The target is small ribosomal subunit protein bS6, from Bacteria candidate phyla.

Target sequence: MKLAKEIITKDYELTYLIPGDLLDADVSRLKKEITDLAAKNKGTIVKEDDWGRKNLAYGISQGGKTYQEAVYVHMVLNFPVQNVQAFDHSLTLNHEIIRHLLVIADELEKSIED

Starting minibinder sequence: MTLEEAFKKAAKSLSELKEKFSIEEVFERFEEDFGDYIDPENLNEDNLALIQLMAYRVLMRLKNQ

Predicted complex (target, then binder):
């Protein structure tokens, strides 16, 4: 038995938006940057999905530009609870993504569905 | 504009799931998942942006059910 039994991990869901006017290669690079950032903060990727480029229902302004189109990306991540705030902070500092939403995943619904 | 109207516009722009779920069912799941995250009396640009991400997350969960 290890003395590290106090390390508590949880699943989180990250949703974020990539500017829709970027080339596919740049979209792929940004997704990898987010994955690497999670790994730097001791997170593991459980699942990733994107729904491709979508028109936004409401334009979103960032950095003097208003975006009308974005790539929606969703990830399920596992993090030690003590590291997730640093990950979230790093996402806030990322100037290349438009917005992000990081929440605790609902593990109860998965259990019920099984 | 109300929170309900703002969310429904965002969800409608994202999904063909309307054939499987009414927009009212999608909104009920939004309330369940994101309860008091958005102040309904303050629908500024940041909250409208968050509502779009929340709509995507709600639709992801419904699609996977």
């Amino acid at each position: 038995m290890k003395l590290a039994k106090e390390i508590i991990t949880k699943d989180y869901e990250l949703t974020y938006l990539i500017p829709g006017d970027l080339l596919d290669a740049d979209v792929s690079r940004l997704k990898k940057e987010i994955t690497d950032l999670a790994a730097k903060n001791k997170g593991t990727i459980v699942k990733e999905d994107d729904w491709g480029r979508k028109n936004l229902a409401y334009g979103i302004s960032q950095g003097g530009k208003t975006y009308q189109e974005a790539v929606y990306v969703h990830m399920v991540l596992n993090f030690p609870v003590q590291n997730v705030q640093a990950f979230d902070h790093s996402l806030t500092l990322n100037h290349e993504i438009i917005r992000h939403l990081l929440v605790i995943a609902d593990e109860l619904e998965k259990s019920i569905e099984d | 504009m109300t929170l309900e109207e703002a969310f429904k516009k965002a969800a409608k722009s994202l999904s063909e799931l309307k054939e499987k779920f009414s927009i009212e069912e999608v909104f009920e799941r939004f309330e369940e998942d994101f309860g008091d995250y958005i102040d309904p009396e303050n629908l500024n640009e940041d909250n409208l942006a968050l509502i779009q991400l929340m709509a995507y997350r709600v639709l992801m969960r419904l699609k996977n059910q």

Every structure and outcome here reflects a computer prediction of the interface, and none comes from a lab measurement.

## Variant 1: N64D

Q: What does N64D, at the end of the binder's helix 4, do?

A: It is predicted to be neutral. The asparagine only grazes target K47, while the aspartate forms a salt bridge with it. A charge pair at the edge may gain little because water competes for both partners. The starting design remains the current lead.

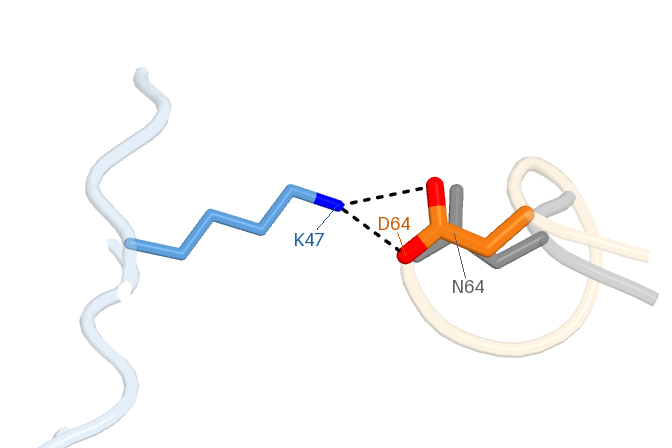
N64D beside target K47, with the old side chain in gray, the new one in orange and target residues in blue. Each close-up shows one of several predicted models, with close polar atoms joined by dashes; the text follows the consensus of the predictions, so the two can differ.

## Variant 2: A49L+L50V+Q65E

Q: How does the binder fare with A49L+L50V+Q65E?

A: The predicted effect is strongly negative. In helix 4, binder A49 nestles against target I60 and R99, and binder L50 brushes target H100 and L101. The binder's terminal Q65 has no stable partner. The variant cannot be placed reliably, so crowding at position 49 is only a possible cause.

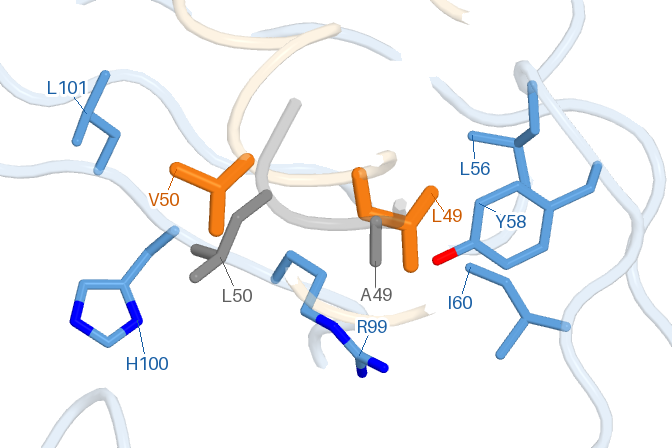
A49L and L50V near target I60, R99, H100 and L101.

## Variant 3: M1F+Y56D+L59Y

Q: What follows from M1F+Y56D+L59Y?

A: A large predicted loss, with no dependable binding geometry. Binder Y56 lies against target T15, W51, Y72, V73 and H74, and burying an aspartate in that largely aromatic patch is probably costly. Binder M1 and L59, which meet target Y58 and W51 respectively, change too and may share the blame.

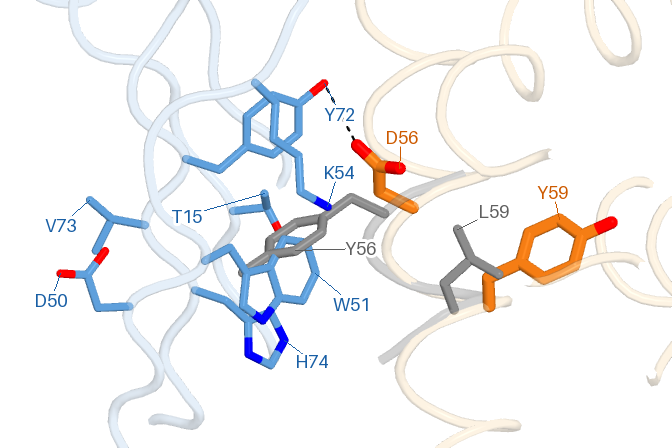
Y56D and L59Y with target T15, W51, Y72 and H74.

## Variant 4: L14F+L53E+Q65R

Q: Does L14F+L53E+Q65R help or hurt?

A: It is predicted to diminish binding sharply, and no convincing complex emerges. Binder L14 normally touches target K54 and Y72, while binder L53 sits among target T15, Y16, L17, R99, H100 and L101. Putting a charge in that enclosed spot is the likeliest problem, though the three mutations are not separated.

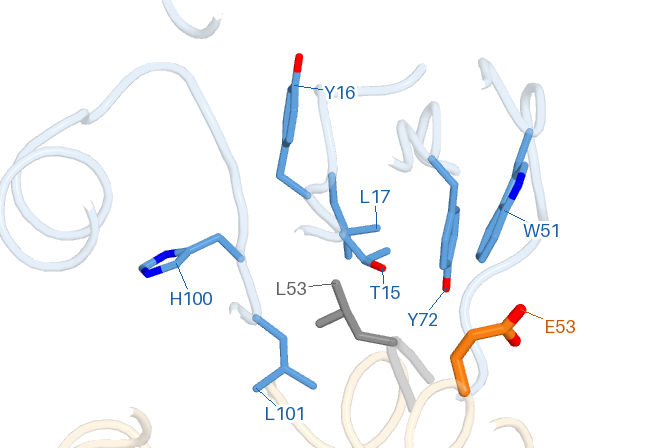
L53E among target T15, Y16, L17, H100 and L101.

## Variant 5: R29I+F34E+Q52H

Q: What happens with R29I+F34E+Q52H, spanning binder helices 3 and 4?

A: It is computed to be highly unfavorable, and its placement is uncertain. Binder R29 has no regular contact in the current lead, but binder F34 covers target L101, and binder Q52 hydrogen bonds to the backbone of target A57 and Y58. Glutamate may suit the nonpolar contact poorly, and histidine may miss the glutamine's bonding geometry.

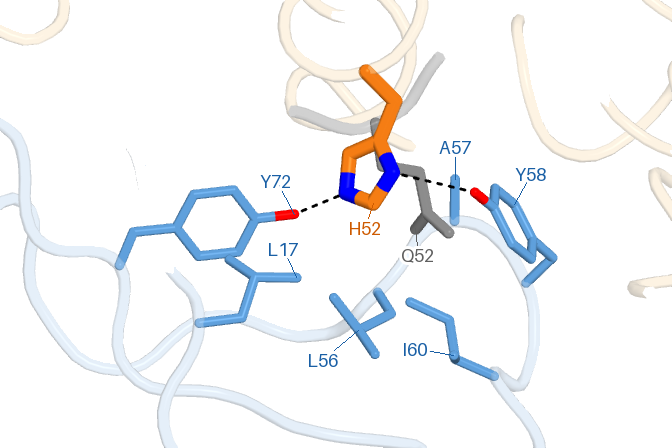
Q52H beside target L56, A57 and Y58.

## Variant 6: Y56M

Q: What is the effect of Y56M in binder helix 4?

A: It is predicted to be beneficial. Methionine gives up the tyrosine's hydrogen bond to the backbone of target Y72, yet still contacts target T15, W51, Y72, V73 and H74. A flexible nonpolar chain may settle onto these strands more comfortably than a rigid ring. This variant becomes the current lead.

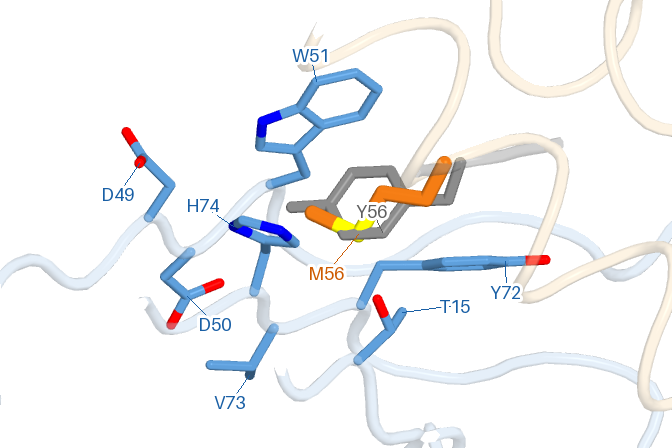
Y56M against target T15, W51, Y72, V73 and H74.

## Variant 7: I23V

Q: Does I23V, in binder helix 3, change the picture?

A: The predicted effect is negligible. Neither side chain keeps up a contact with the target, and the binder seems to tolerate losing one carbon here. The mutation is not kept.

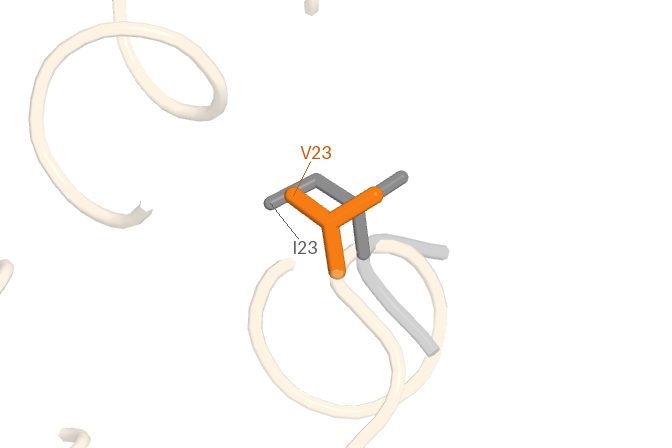
I23V, with no target residue close enough to draw.

## Variant 8: S13N+L17K+M60I

Q: How does S13N+L17K+M60I compare with the current lead?

A: It is predicted to be severely deleterious. Beforehand, binder S13 skims target N55 and A57, binder M60 rests on target D49, W51 and H74, and binder L17 has no consistent target partner. Without a trustworthy model of the new complex, the contacts cannot identify the cause.

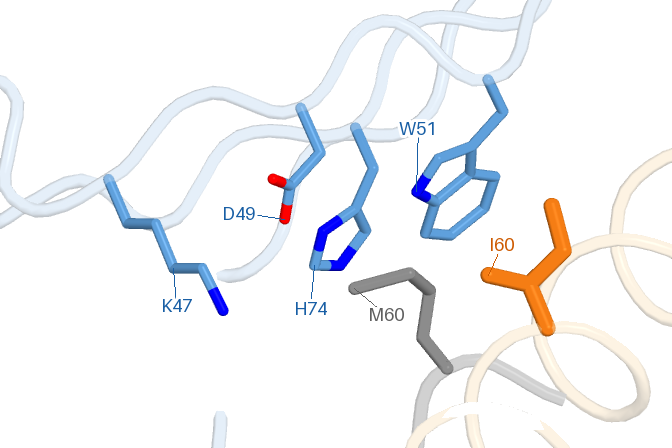
M60I near target K47, D49, W51 and H74.

## Variant 9: L17K

Q: What does L17K, in binder helix 2, do alone?

A: It brings a large predicted loss, again with no reliable placement. Target contacts do not explain this, since the leucine holds none steadily. It may instead support the binder's own fold, where a charge would be disruptive. L17K could therefore account for variant 8, leaving the other two mutations unjudged.

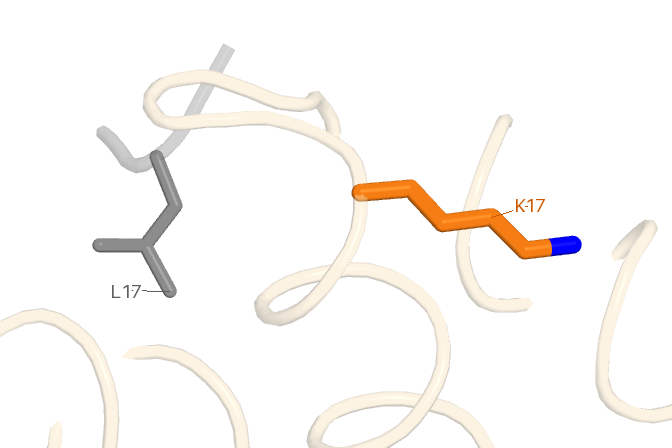
L17K laid onto the earlier design's pose, with no target residue near enough to show.

## Variant 10: F34V

Q: What comes of F34V in binder helix 3?

A: It is predicted to diminish binding greatly. Phenylalanine reaches target L101, whereas the shorter valine loses steady touch with the target. Elsewhere, binder A6 trades its backbone hydrogen bond to target Y58 for simple packing, and binder R57 picks up target V103. Position 34 appears to need a long nonpolar reach.

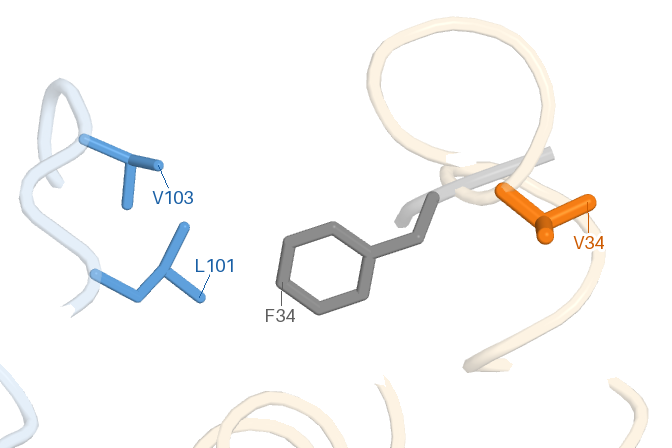
F34V with target L101 and V103.

## Variant 11: A49W

Q: How does binder helix 4 respond to A49W?

A: The result is computed to be very unfavorable. Alanine fits against target I60 and R99 with just a methyl group, and with tryptophan no credible pose is found. There is probably too little room, which would also fit the result with leucine in variant 2.

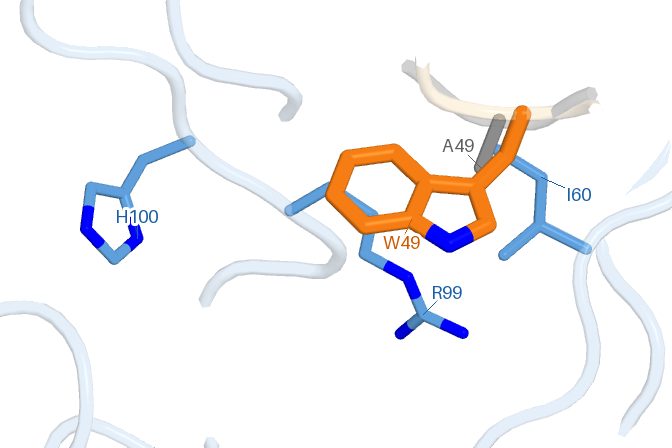
A49W beside target I60, R99 and H100.

## Variant 12: M60F

Q: What about M60F, farther along the same helix?

A: It is predicted to be neutral and is not adopted. The ring keeps the methionine's contacts with target W51 and H74 but drops target D49, while binder K63 now meets target W51. These changes may roughly cancel.

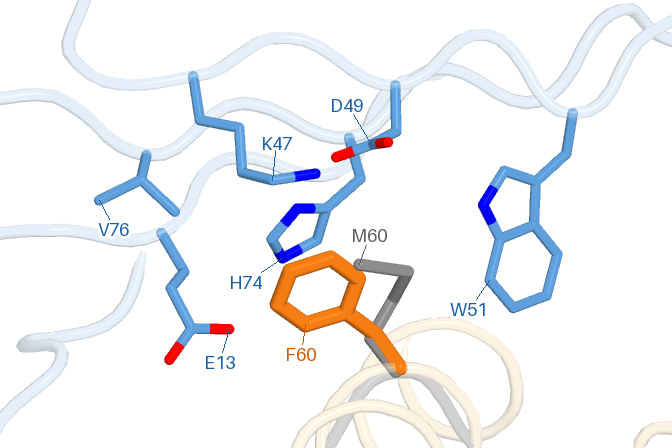
M60F near target D49, W51 and H74.

## Variant 13: M54W

Q: Which way does M54W, also in binder helix 4, move the prediction?

A: The predicted effect is strongly negative. Methionine hardly reaches target L101, while tryptophan engages both target L101 and V103. However, binder F34 loses its hold on target L101, and binder A6 loses its hydrogen bond to target Y58. Despite some new packing elsewhere, the bulky ring seems to displace more useful interactions.

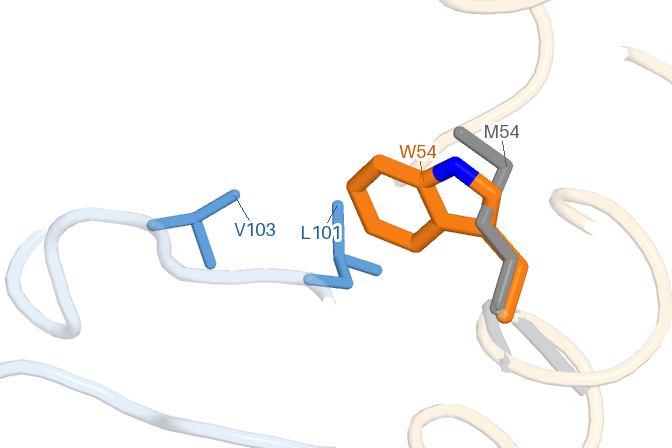
M54W next to target L101 and V103.

## Variant 14: E45R+A49L+L50K

Q: What does E45R+A49L+L50K do at the start of binder helix 4?

A: It gives a large predicted loss and no well-defined complex. Binder E45 hydrogen bonds to target S61, including its backbone, a role arginine may not fill. Leucine again enlarges position 49, and both new positive charges could be repelled by nearby target R99. Any of these may contribute.

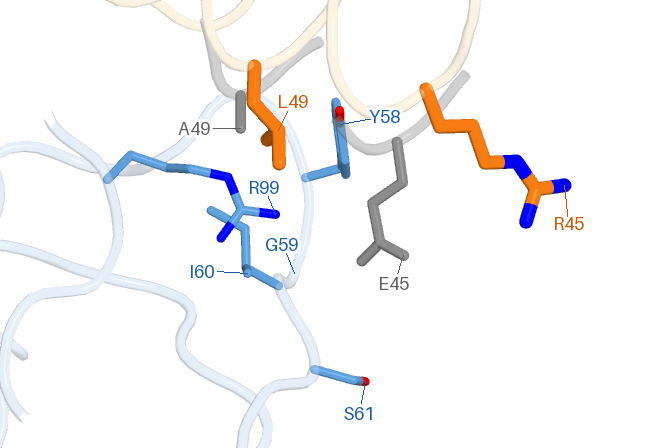
A49L and E45R with target I60, S61 and R99.

## Variant 15: L48Q+L50P+R57K

Q: How does L48Q+L50P+R57K turn out?

A: It is predicted to be highly deleterious, leaving the binder's position unresolved. In the current lead, binder L48 leans on target Y58 and binder R57 forms a salt bridge with target E13. Both contacts could suffer, but proline is the main suspect because it tends to break helices.

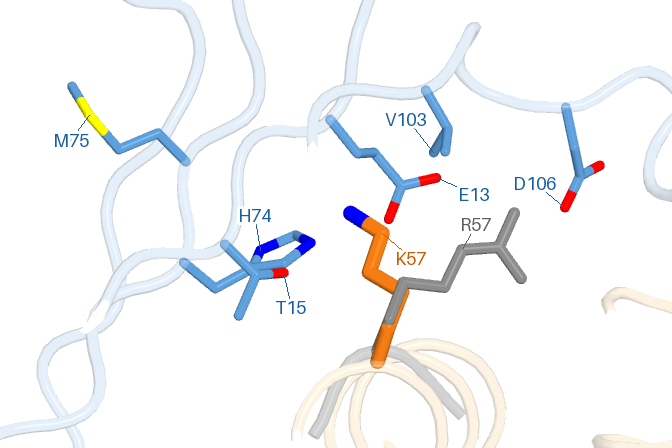
R57K laid onto the earlier design's pose, near target E13, T15 and V103.

## Variant 16: A6V

Q: What is the result of A6V in binder helix 1?

A: Predicted binding is about the same, so alanine stays. Valine presses against target Y58 in place of the alanine's backbone hydrogen bond. Binder M1 loses target Y58 and binder Q52 loses its packing against target A57, which may offset the new contact.

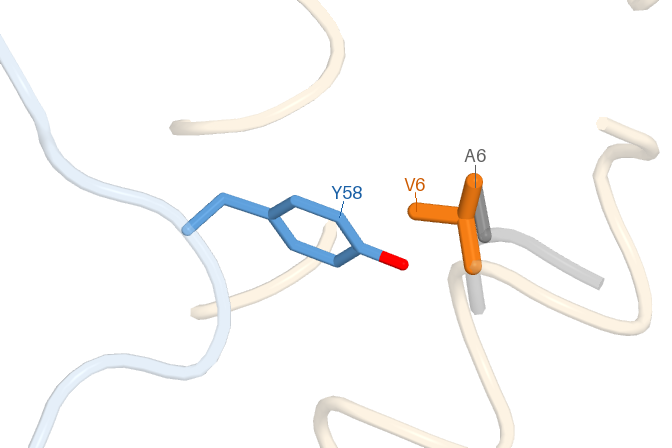
A6V beside target Y58.

## Variant 17: L53K

Q: What happens with L53K, midway along binder helix 4?

A: It is computed to be strongly unfavorable, with no dependable pose. The leucine is surrounded by target T15, L17, R99, H100 and L101. Together with variant 4, this suggests that the site wants a nonpolar side chain and accepts neither charge.

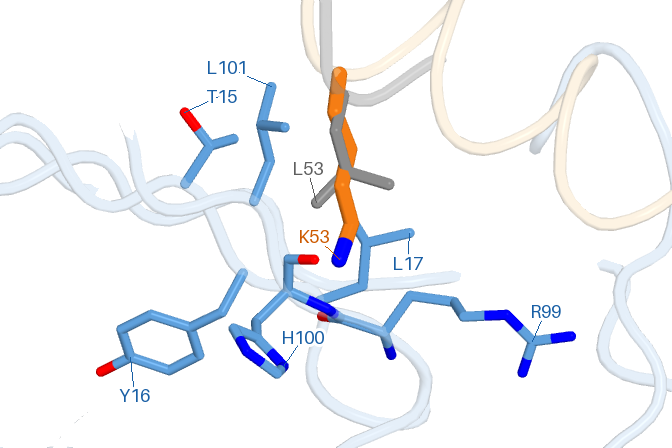
L53K laid onto the earlier design's pose, among target T15, L17, R99, H100 and L101.

## Variant 18: S13N+M54I+R57T

Q: What does S13N+M54I+R57T do across binder helices 1 and 4?

A: It is predicted to boost binding and becomes the current lead. Where serine made only glancing contact, binder N13 hydrogen bonds to the backbone of target N55 and rests against target A57. Binder T57 exchanges the arginine's salt bridge with target E13 for a hydrogen bond to target T15.

Binder I54, like the methionine, only brushes target L101. Around it, binder F34 shifts from target L101 to V103, binder Y37 joins it there, and binder L50 takes up target L101. Short polar contacts and rearranged packing may both help, but no single mutation can be credited.

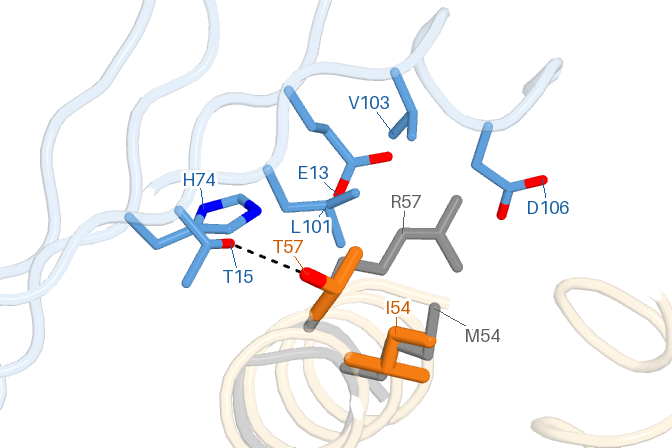
R57T and M54I with target E13, T15, L101 and V103.

## Variant 19: A49E+M56I+T57H

Q: How does A49E+M56I+T57H, all in binder helix 4, fare?

A: The outcome is a large predicted loss. Binder E49 gains a salt bridge with target R99, and binder H57 keeps the bond to target T15 while adding target E13 and L101. But binder I56 touches only target L17 and Y72, abandoning most of the methionine's patch. Binder M1, K9 and Y37 also lose contacts, which suggests that the whole binder shifts. Which mutation drives this is unclear.

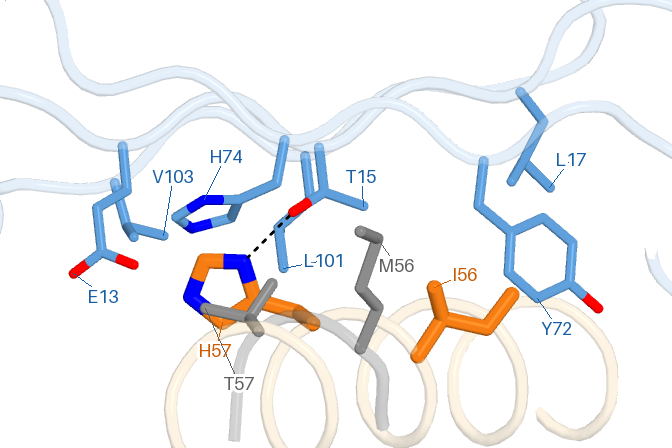
M56I and T57H near target E13, T15, L17, Y72 and L101.

## The resulting design

The best design is variant 18, which carries S13N+M54I+Y56M+R57T and shows a large predicted gain over the start, with a confidently modelled interface.

Final sequence: MTLEEAFKKAAKNLSELKEKFSIEEVFERFEEDFGDYIDPENLNEDNLALIQLIAMTVLMRLKNQ

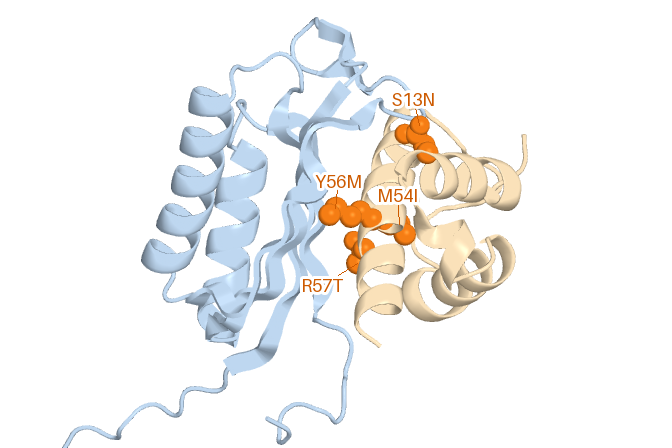
The whole final complex, with the target in pale blue, the binder in pale orange and side chains that differ from the start as orange spheres.

## What bS6 wants from a binder

The predictions favor a helix laid across the target's strands with a nonpolar center. On the binder, that means a small A49, a leucine at 53 and a flexible M56, with either methionine or phenylalanine at 60 beside target W51. From helix 3, binder F34 supplies a large nonpolar group for the target's L101 and V103 patch.

Around this center, the favored design uses polar side chains. Binder Q52 and N13 bond to the target backbone between N55 and Y58, binder T57 bonds to target T15, and binder D46 and R61 pair with target R99 and E13, respectively. The separate worth of these contacts is untested.

The predictions disfavor charge at binder positions 53 and 17, bulk at 49, tryptophan at 54, shortening F34 to valine and, probably, proline within helix 4. An extra salt bridge does not guarantee a predicted gain, and new contacts seem worthwhile only when the central packing survives.